User: The target is a DUF3168 domain-containing protein from Pseudomonadaceae.

Target sequence: MTRATDLSEAILARLAAISVANGFHTDIQSVYGFGERKPDRALPPYLLVRIDADEAIKRSCNTAQRMATYSIEGVLSRAAGLQDLQRLHHDILRSLGMGQMPIVSRQRAEWLAEESVEFDPDQNGSTARTLICTLQIHYLEEY

Starting minibinder: SPFDNLNYEEYRQVIRILHRAAWKILIKEENVDLQSMAELFDLIYDLYQAVEKGASKEEVQEKLRKVLEKFKEIIEALKAQ

Predicted starting complex, target first:
């Protein structure tokens, strides 16, 4: 077990907990990531999670500060409006520690360094409303 | 001490503040000792777990003291540079 895998599991678990019952705006149906295959007819709202990169920022002895870059695609039905995408974006950030306890894994606290979001990156021909959220999360790894 | 009569929600707020402060040091201080920071994060996590499990106020206060002592140690080491 590594800090990187603990972080990835914590991210998936936090995203999967996004629901109105848990005080969020969106009821996420499913979260797919890290080699999981989305069903052809997955029901919105759902999230697709990908690790884009993981790089060392500082190293000393057997310890490194690393930065993992994640992409989270949120998919809503085509009946959704822009405000629903904005609510989902807010839910994603809040689930991962913006304004809440920032500890996302059991072994190390993480810092959400930079965030960006793009709404409806392909407006033409889409049968869904989407966002792509890019996150940079720092963590300490030990070897 | 200002931390002697906090309820668990107030302890969670203190933990959030301490965690954020620790990350700010790690990111901003190019020469901070990474081993010392790893120990600090372990202590913060131990405190977090104690609060989440509803541990006695005495146990929570002792874990908080250890976090604050480690912070002081790191800050003093940075000033000695």
């Amino acid at each position: 077990m590594t800090r990187a895998t603990d972080l990835s599991e914590a991210i998936l678990a936090r995203l999967a907990a996004i629901s109105v019952a848990n005080g969020f705006h969106t009821d996420i149906q499913s979260v797919y990531g890290f080699g999981e295959r989305k069903p052809d007819r997955a029901l919105p709202p759902y999230l697709l999670v990908r690790i884009d990169a993981d790089e060392a920022i500082k190293r000393s002895c057997n310890t490194a500060q690393r930065m993992a870059t994640y992409s989270i695609e949120g998919v809503l039905s085509r009946a959704a409006g822009l405000q629903d995408l904005q609510r989902l974006h807010h839910d994603i950030l809040r689930s991962l520690g913006m304004g809440q306890m920032p500890i996302v894994s059991r072994q190390r606290a993480e810092w959400l360094a930079e965030e960006s979001v793009e709404f409806d990156p392909d407006q033409n021909g889409s049968t869904a409303r989407t966002l792509i959220c890019t996150l940079q999360i720092h963590y300490l790894e030990e070897y | 001490s200002p931390f002697d009569n906090l309820n668990y929600e107030e302890y969670r707020q203190v933990i959030r503040i301490l965690h954020r402060a620790a990350w700010k040091i790690l990111i901003k201080e190019e020469n901070v000792d990474l081993q010392s920071m790893a120990e600090l994060f372990d202590l913060i996590y131990d405190l977090y777990q104690a609060v989440e499990k509803g541990a006695s106020k005495e146990e929570v206060q002792e874990k908080l003291r250890k976090v604050l002592e480690k912070f002081k140690e790191i800050i003093e080491a940075l000033k000695a540079q």

Advisor: All structures and binding outcomes discussed here are computed predictions, not measurements.

User: What does H19N do in the binder's first helix?

Advisor: Predicted affinity stays about the same. His19 rests against the target's Pro102 and Ile103, whereas the smaller asparagine only grazes Pro102, Arg108 and Glu110. The binder's Asp42 also ends up near the like-charged target Glu142. The histidine ring seems dispensable in this setting, and the starting design remains the running best.

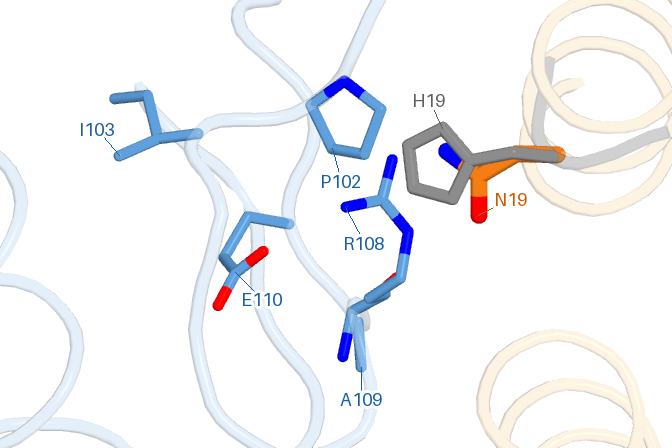
H19N, with the old side chain in gray, the new one in orange, and target residues including Pro102, Ile103 and Glu110 in blue. Here and below, any dashes link polar atoms that lie close in one sampled model; the discussion ignores those that don't recur across predictions.

User: And M37R, in the second helix?

Advisor: This is predicted to destabilize the complex severely. Met37 makes only marginal contact with the target's Leu140, and with arginine there is no reliable model of the complex to inspect. A long, charged side chain may be hard to accommodate beside that hydrophobic residue.

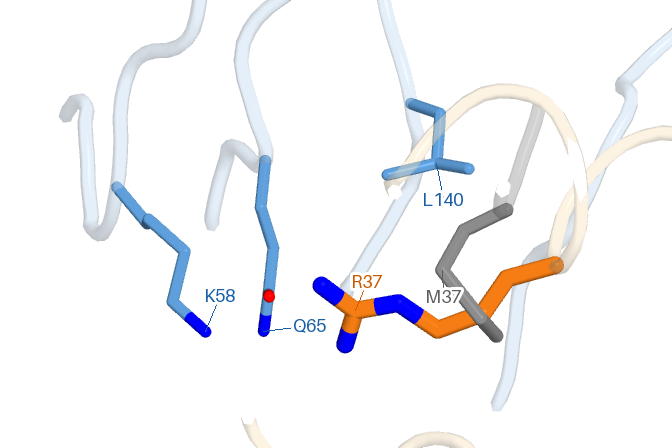
M37R beside target Lys58, Gln65 and Leu140.

User: What about R20V, in the first helix?

Advisor: It is expected to make little difference. Arginine and valine both lie against the target's Trp111, which suggests that this contact needs some hydrocarbon surface but no positive charge. Arg20 stays.

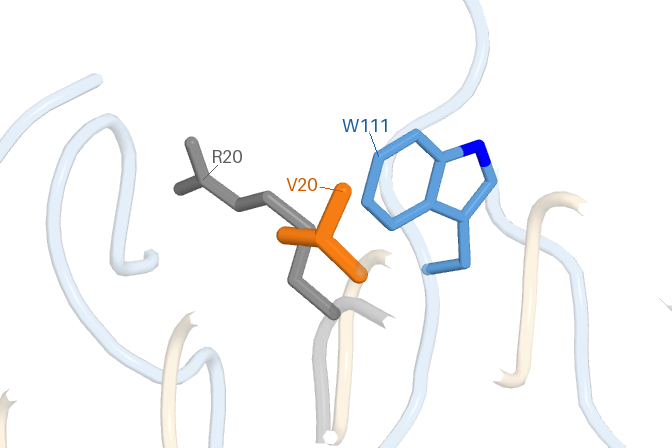
R20V next to target Trp111.

User: How does F41L fare in the second helix?

Advisor: Predicted affinity increases, and this step becomes the running best. Phe41 contacts the target's Arg108, Ala109 and Leu140, and leucine keeps Arg108 and Leu140. Elsewhere, binder Trp23 gains target Leu140 and binder Arg16 gains target Gln100, while binder Leu26 loses target Gln65. A smaller side chain that is still hydrophobic may let the surrounding interface settle more comfortably.

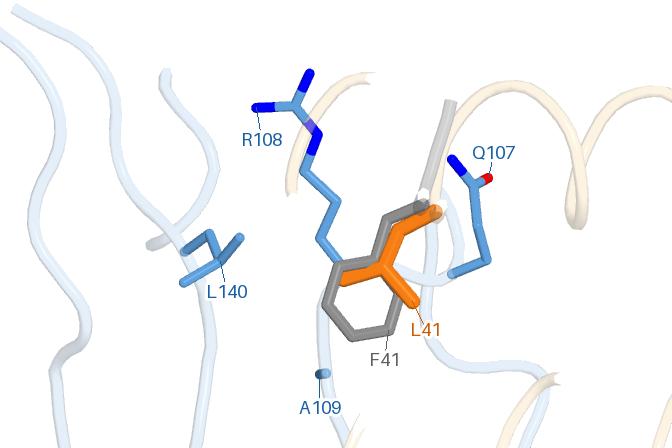
F41L among target Gln107, Arg108, Ala109 and Leu140.

User: With Leu41 in place, what does R16Y do?

Advisor: Predicted binding is essentially unchanged. Arg16, in the first helix, meets Gln100 in a target loop, and tyrosine reaches both Gln100 and Gly99. Trading the charge for a ring with slightly broader contact brings no evident benefit, so the substitution is not carried forward.

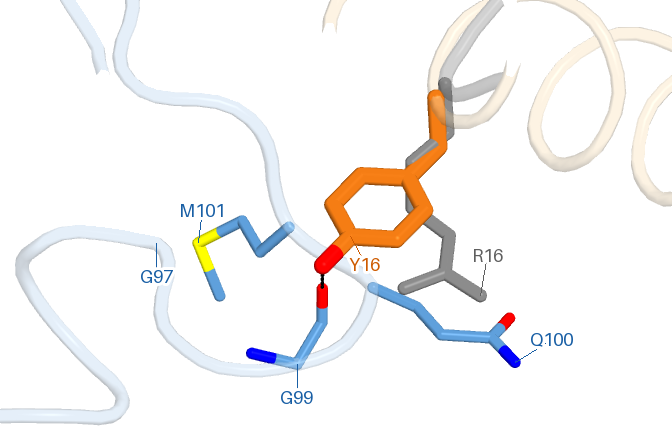
R16Y near target Gly99, Gln100 and Met101.

User: What happens with R20Q?

Advisor: It is expected to neither help nor hurt. In the running best, Arg20 only brushes the target's Gly99. Glutamine lies against target Trp111, as the binder's His19 now does too. These added contacts do not translate into a predicted gain, and arginine is retained.

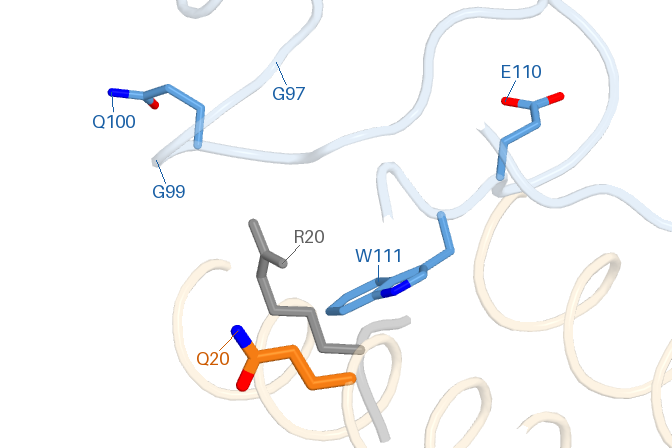
R20Q with target Gly99, Glu110 and Trp111.

User: Back at position 41, what about L41Y?

Advisor: Predicted affinity decreases sharply. Tyrosine keeps leucine's contact with target Leu140 and exchanges Arg108 for Ala109 and Trp111. Meanwhile, the binder's Trp23 loses target Gln65, Glu110 and Tyr139 and picks up Ala113. The bulky, hydroxyl-bearing ring probably disturbs how that tryptophan sits. Limited room would fit the whole order here: leucine ahead of phenylalanine, and far ahead of tyrosine.

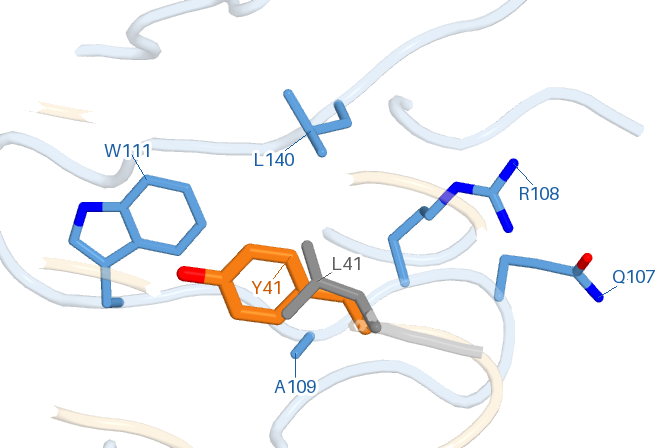
L41Y among target Arg108, Ala109, Trp111 and Leu140.

User: What if Trp23 itself changes, with W23Q?

Advisor: That is predicted to weaken binding greatly. From the first helix, Trp23 spans the target's Gln65, Ala109, Glu110, His138, Tyr139 and Leu140. Glutamine reaches only target Trp111, which binder Leu26 now also touches, and binder Asp42 comes close to the negative charge of target Glu142. A small polar amide apparently cannot replace a broad indole ring that bridges strand and loop residues.

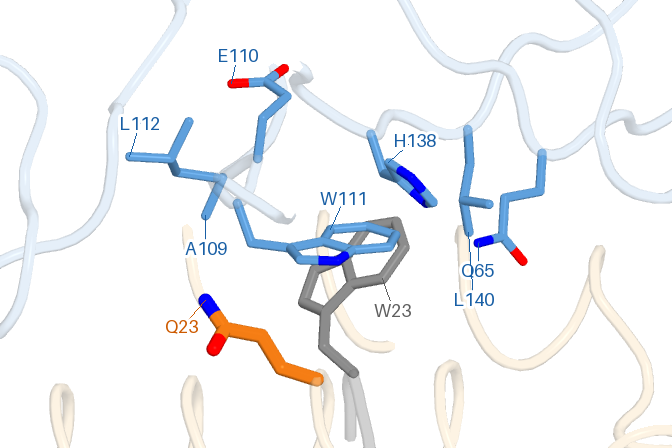
W23Q with target Gln65, Glu110, Trp111, His138 and Leu140.

User: One helical turn along, how does L26Y do?

Advisor: It is expected to hurt badly. Leu26 sits against the target's Leu140 while its backbone hydrogen-bonds to target Lys58. The tyrosine variant cannot be placed on the target with any certainty, so its contacts are unknown. The ring may simply be too large for this spot.

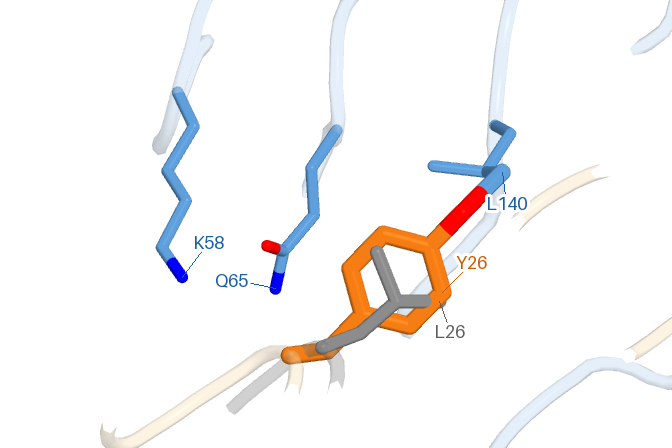
L26Y beside target Lys58, Gln65 and Leu140.

User: And W23V?

Advisor: The substitution is predicted to destabilize the complex drastically. Valine gives up the tryptophan's wide footprint and touches only target Trp111. The binder shifts, its Leu26 also meets Trp111, its Arg16 leaves target Gln100, and its Glu29 loses a backbone hydrogen bond to target Lys58. Taken with W23Q, this suggests that position 23 depends on size and shape, and that hydrophobicity alone is insufficient.

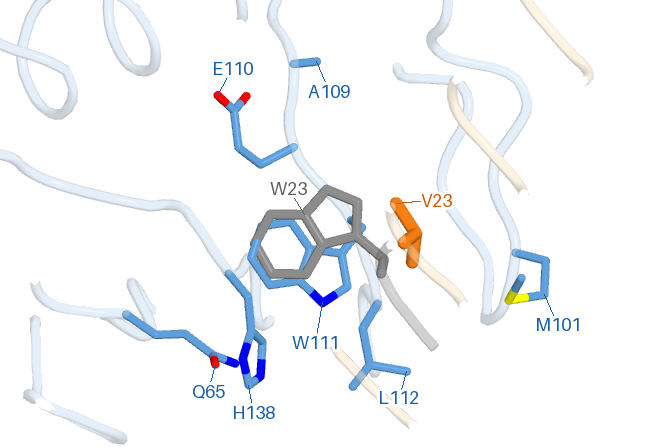
W23V with target Ala109, Glu110, Trp111 and His138.

User: What does Y45G do in the second helix?

Advisor: Predicted affinity holds roughly level. Tyr45 leans on the target's Arg106 and Gln107, while glycine forms a backbone-to-backbone hydrogen bond with Gln107. Binder Leu41 gains a similar bond to target Ala109, and binder His19 and Tyr48 pick up target Trp111 and Pro102, respectively. These contacts may offset the missing ring. The running best keeps Tyr45.

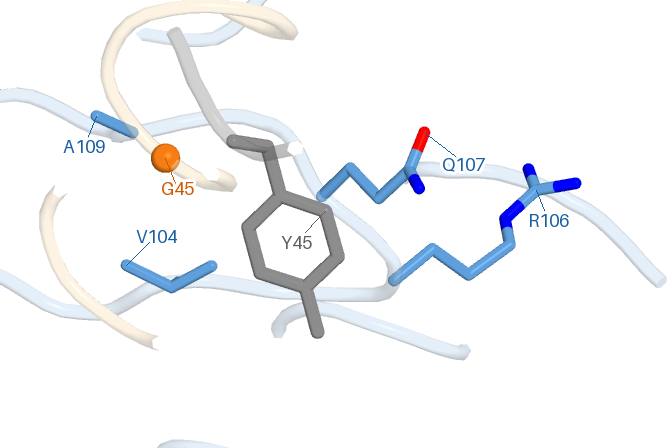
Y45G near target Val104, Arg106, Gln107 and Ala109.

User: How about L34Q, earlier in that helix?

Advisor: This step is predicted to weaken binding. Leu34 covers the target strand residues Lys58, Arg59, Ser60, Thr63 and Ala64. Glutamine retains only a contact with Ser60 and a hydrogen bond to Thr63. Binder His19 gains target Trp111, but binder Trp23 loses target Leu140. The new hydrogen bond seems not to repay the lost nonpolar coverage.

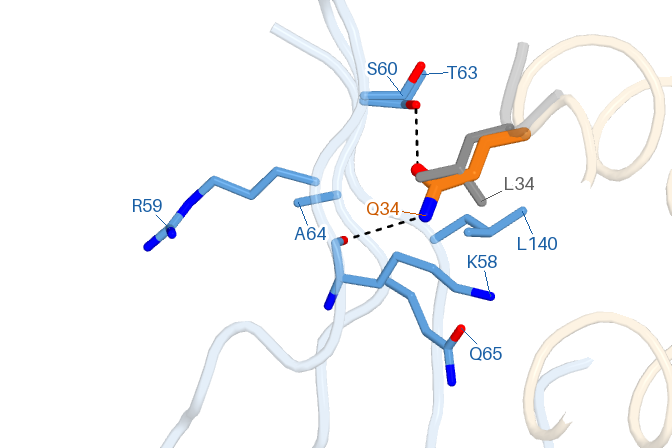
L34Q against target Lys58, Arg59, Ser60, Thr63 and Ala64.

User: What comes of L26I?

Advisor: It is predicted to strengthen binding, and it joins F41L in the running best. Isoleucine preserves the backbone hydrogen bond to target Lys58 and the contact with Leu140, and takes over target Gln65 from the binder's Trp23. Binder Leu34 adds a backbone hydrogen bond to target Ser60, and binder His19 meets target Trp111. With the same size as leucine but a branch nearer the backbone, isoleucine plausibly fits these strands better while avoiding tyrosine's bulk.

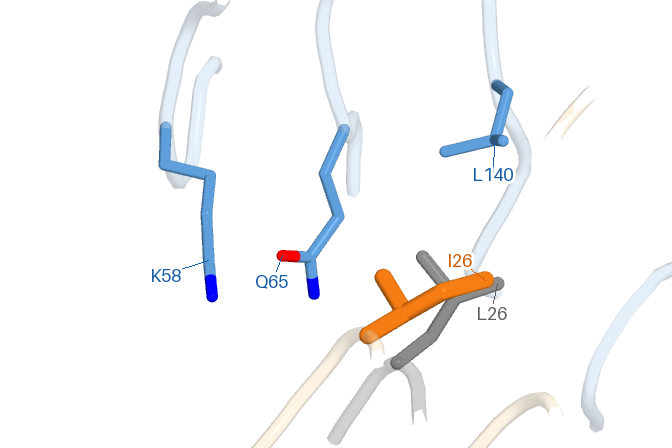
L26I beside target Lys58, Gln65 and Leu140.

User: On this new background, what does W23Q do?

Advisor: Once again, predicted affinity decreases steeply. Here Trp23 hydrogen-bonds to the backbone of target Ala109 and contacts Glu110, Trp111, His138, Tyr139 and Leu140. Glutamine offers just a hydrogen bond to the Glu110 backbone. The binder's His19 loses its own bond to that backbone, and both His19 and Arg20 part from target Trp111. The tryptophan therefore appears to support its neighbors' contacts as well.

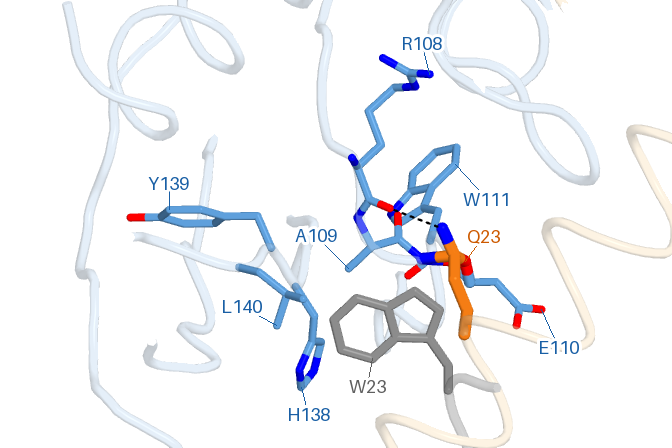
W23Q with target Ala109, Glu110, Trp111, His138, Tyr139 and Leu140.

User: And R20V, now that Ile26 and Leu41 are present?

Advisor: No real change in binding is predicted. Valine maintains arginine's contact with target Trp111, and the binder's Ile27 gains one with the same ring. Position 20 has tolerated charged, polar and nonpolar side chains alike, and it remains arginine.

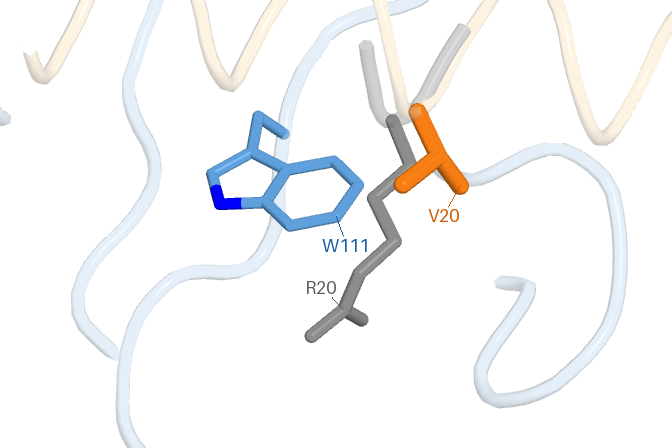
R20V alongside target Trp111.

User: What is the effect of R16H?

Advisor: The complex is predicted to be about as stable as before. Arg16 now only skims the target's Gly99, Gln100 and Met101, and histidine makes a similarly faint contact with Gln100. As with R16Y, the position looks peripheral, and the running best is unchanged.

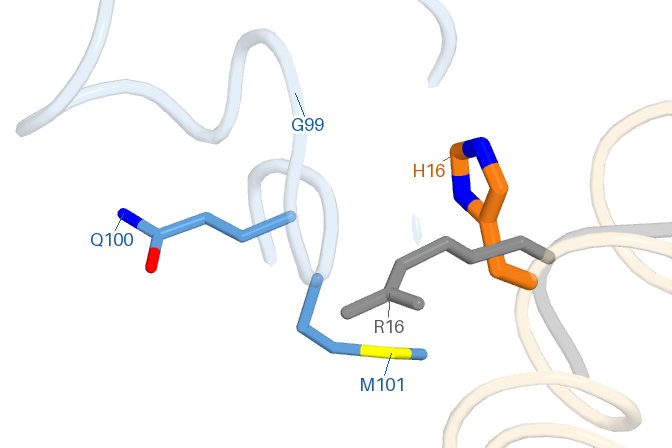
R16H near target Gly99, Gln100 and Met101.

User: How does I27L fare in the first helix?

Advisor: It is expected to help, and it is carried forward. Ile27 is at the edge of contact with the target's Lys58, Gln65 and Trp111, whereas leucine settles against Trp111 and His138. Moving the branch outward probably brings nonpolar surface within reach of those rings. The opposite swap is favored at position 26, so the choice between these isomers seems to depend on local shape.

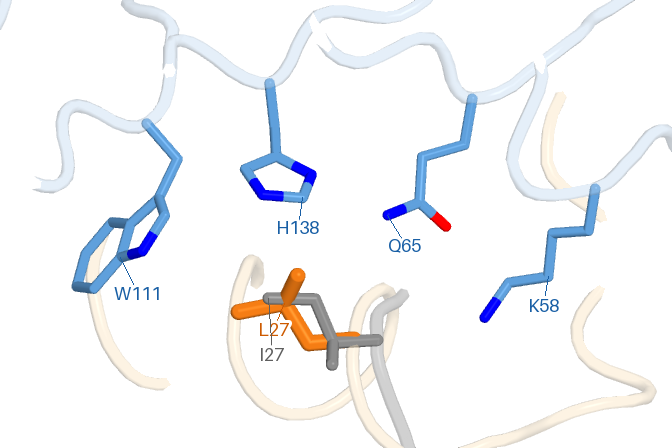
I27L among target Lys58, Gln65, Trp111 and His138.

User: Which design is best overall?

Advisor: The one carrying L26I/I27L/F41L, whose predicted affinity is far higher than that of the start.

Its sequence: SPFDNLNYEEYRQVIRILHRAAWKIILKEENVDLQSMAELLDLIYDLYQAVEKGASKEEVQEKLRKVLEKFKEIIEALKAQ

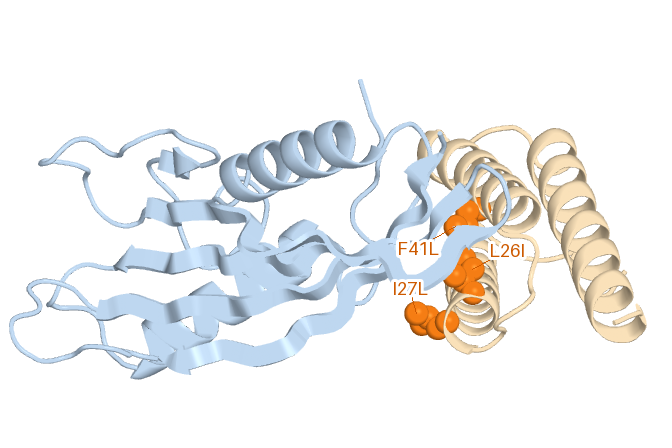
The whole final complex, with the target in pale blue, the binder in pale orange and the L26I/I27L/F41L side chains as orange spheres.

User: So what does this target want from a binder?

Advisor: The predictions favor a tryptophan at binder position 23, bridging the target's Ala109 to Trp111 and His138 to Leu140, surrounded by medium-sized aliphatic side chains. These are isoleucine at 26 against target Gln65 and Leu140, leucine at 27 against target Trp111 and His138, leucine at 34 across the target strands around Ser60 and Thr63, and leucine at 41 against target Arg108 and Leu140.

The modelled interface also has backbone hydrogen bonds from binder Ile26 and Glu29 to target Lys58, and a salt bridge from binder Asp42 to target Arg108, though no substitution isolates their value. Binder positions 16, 19, 20 and 45 accept the replacements tried with little predicted effect.

The predictions argue against shrinking Trp23, placing tyrosine at 26 or 41, putting polar glutamine at 34, or introducing arginine at 37.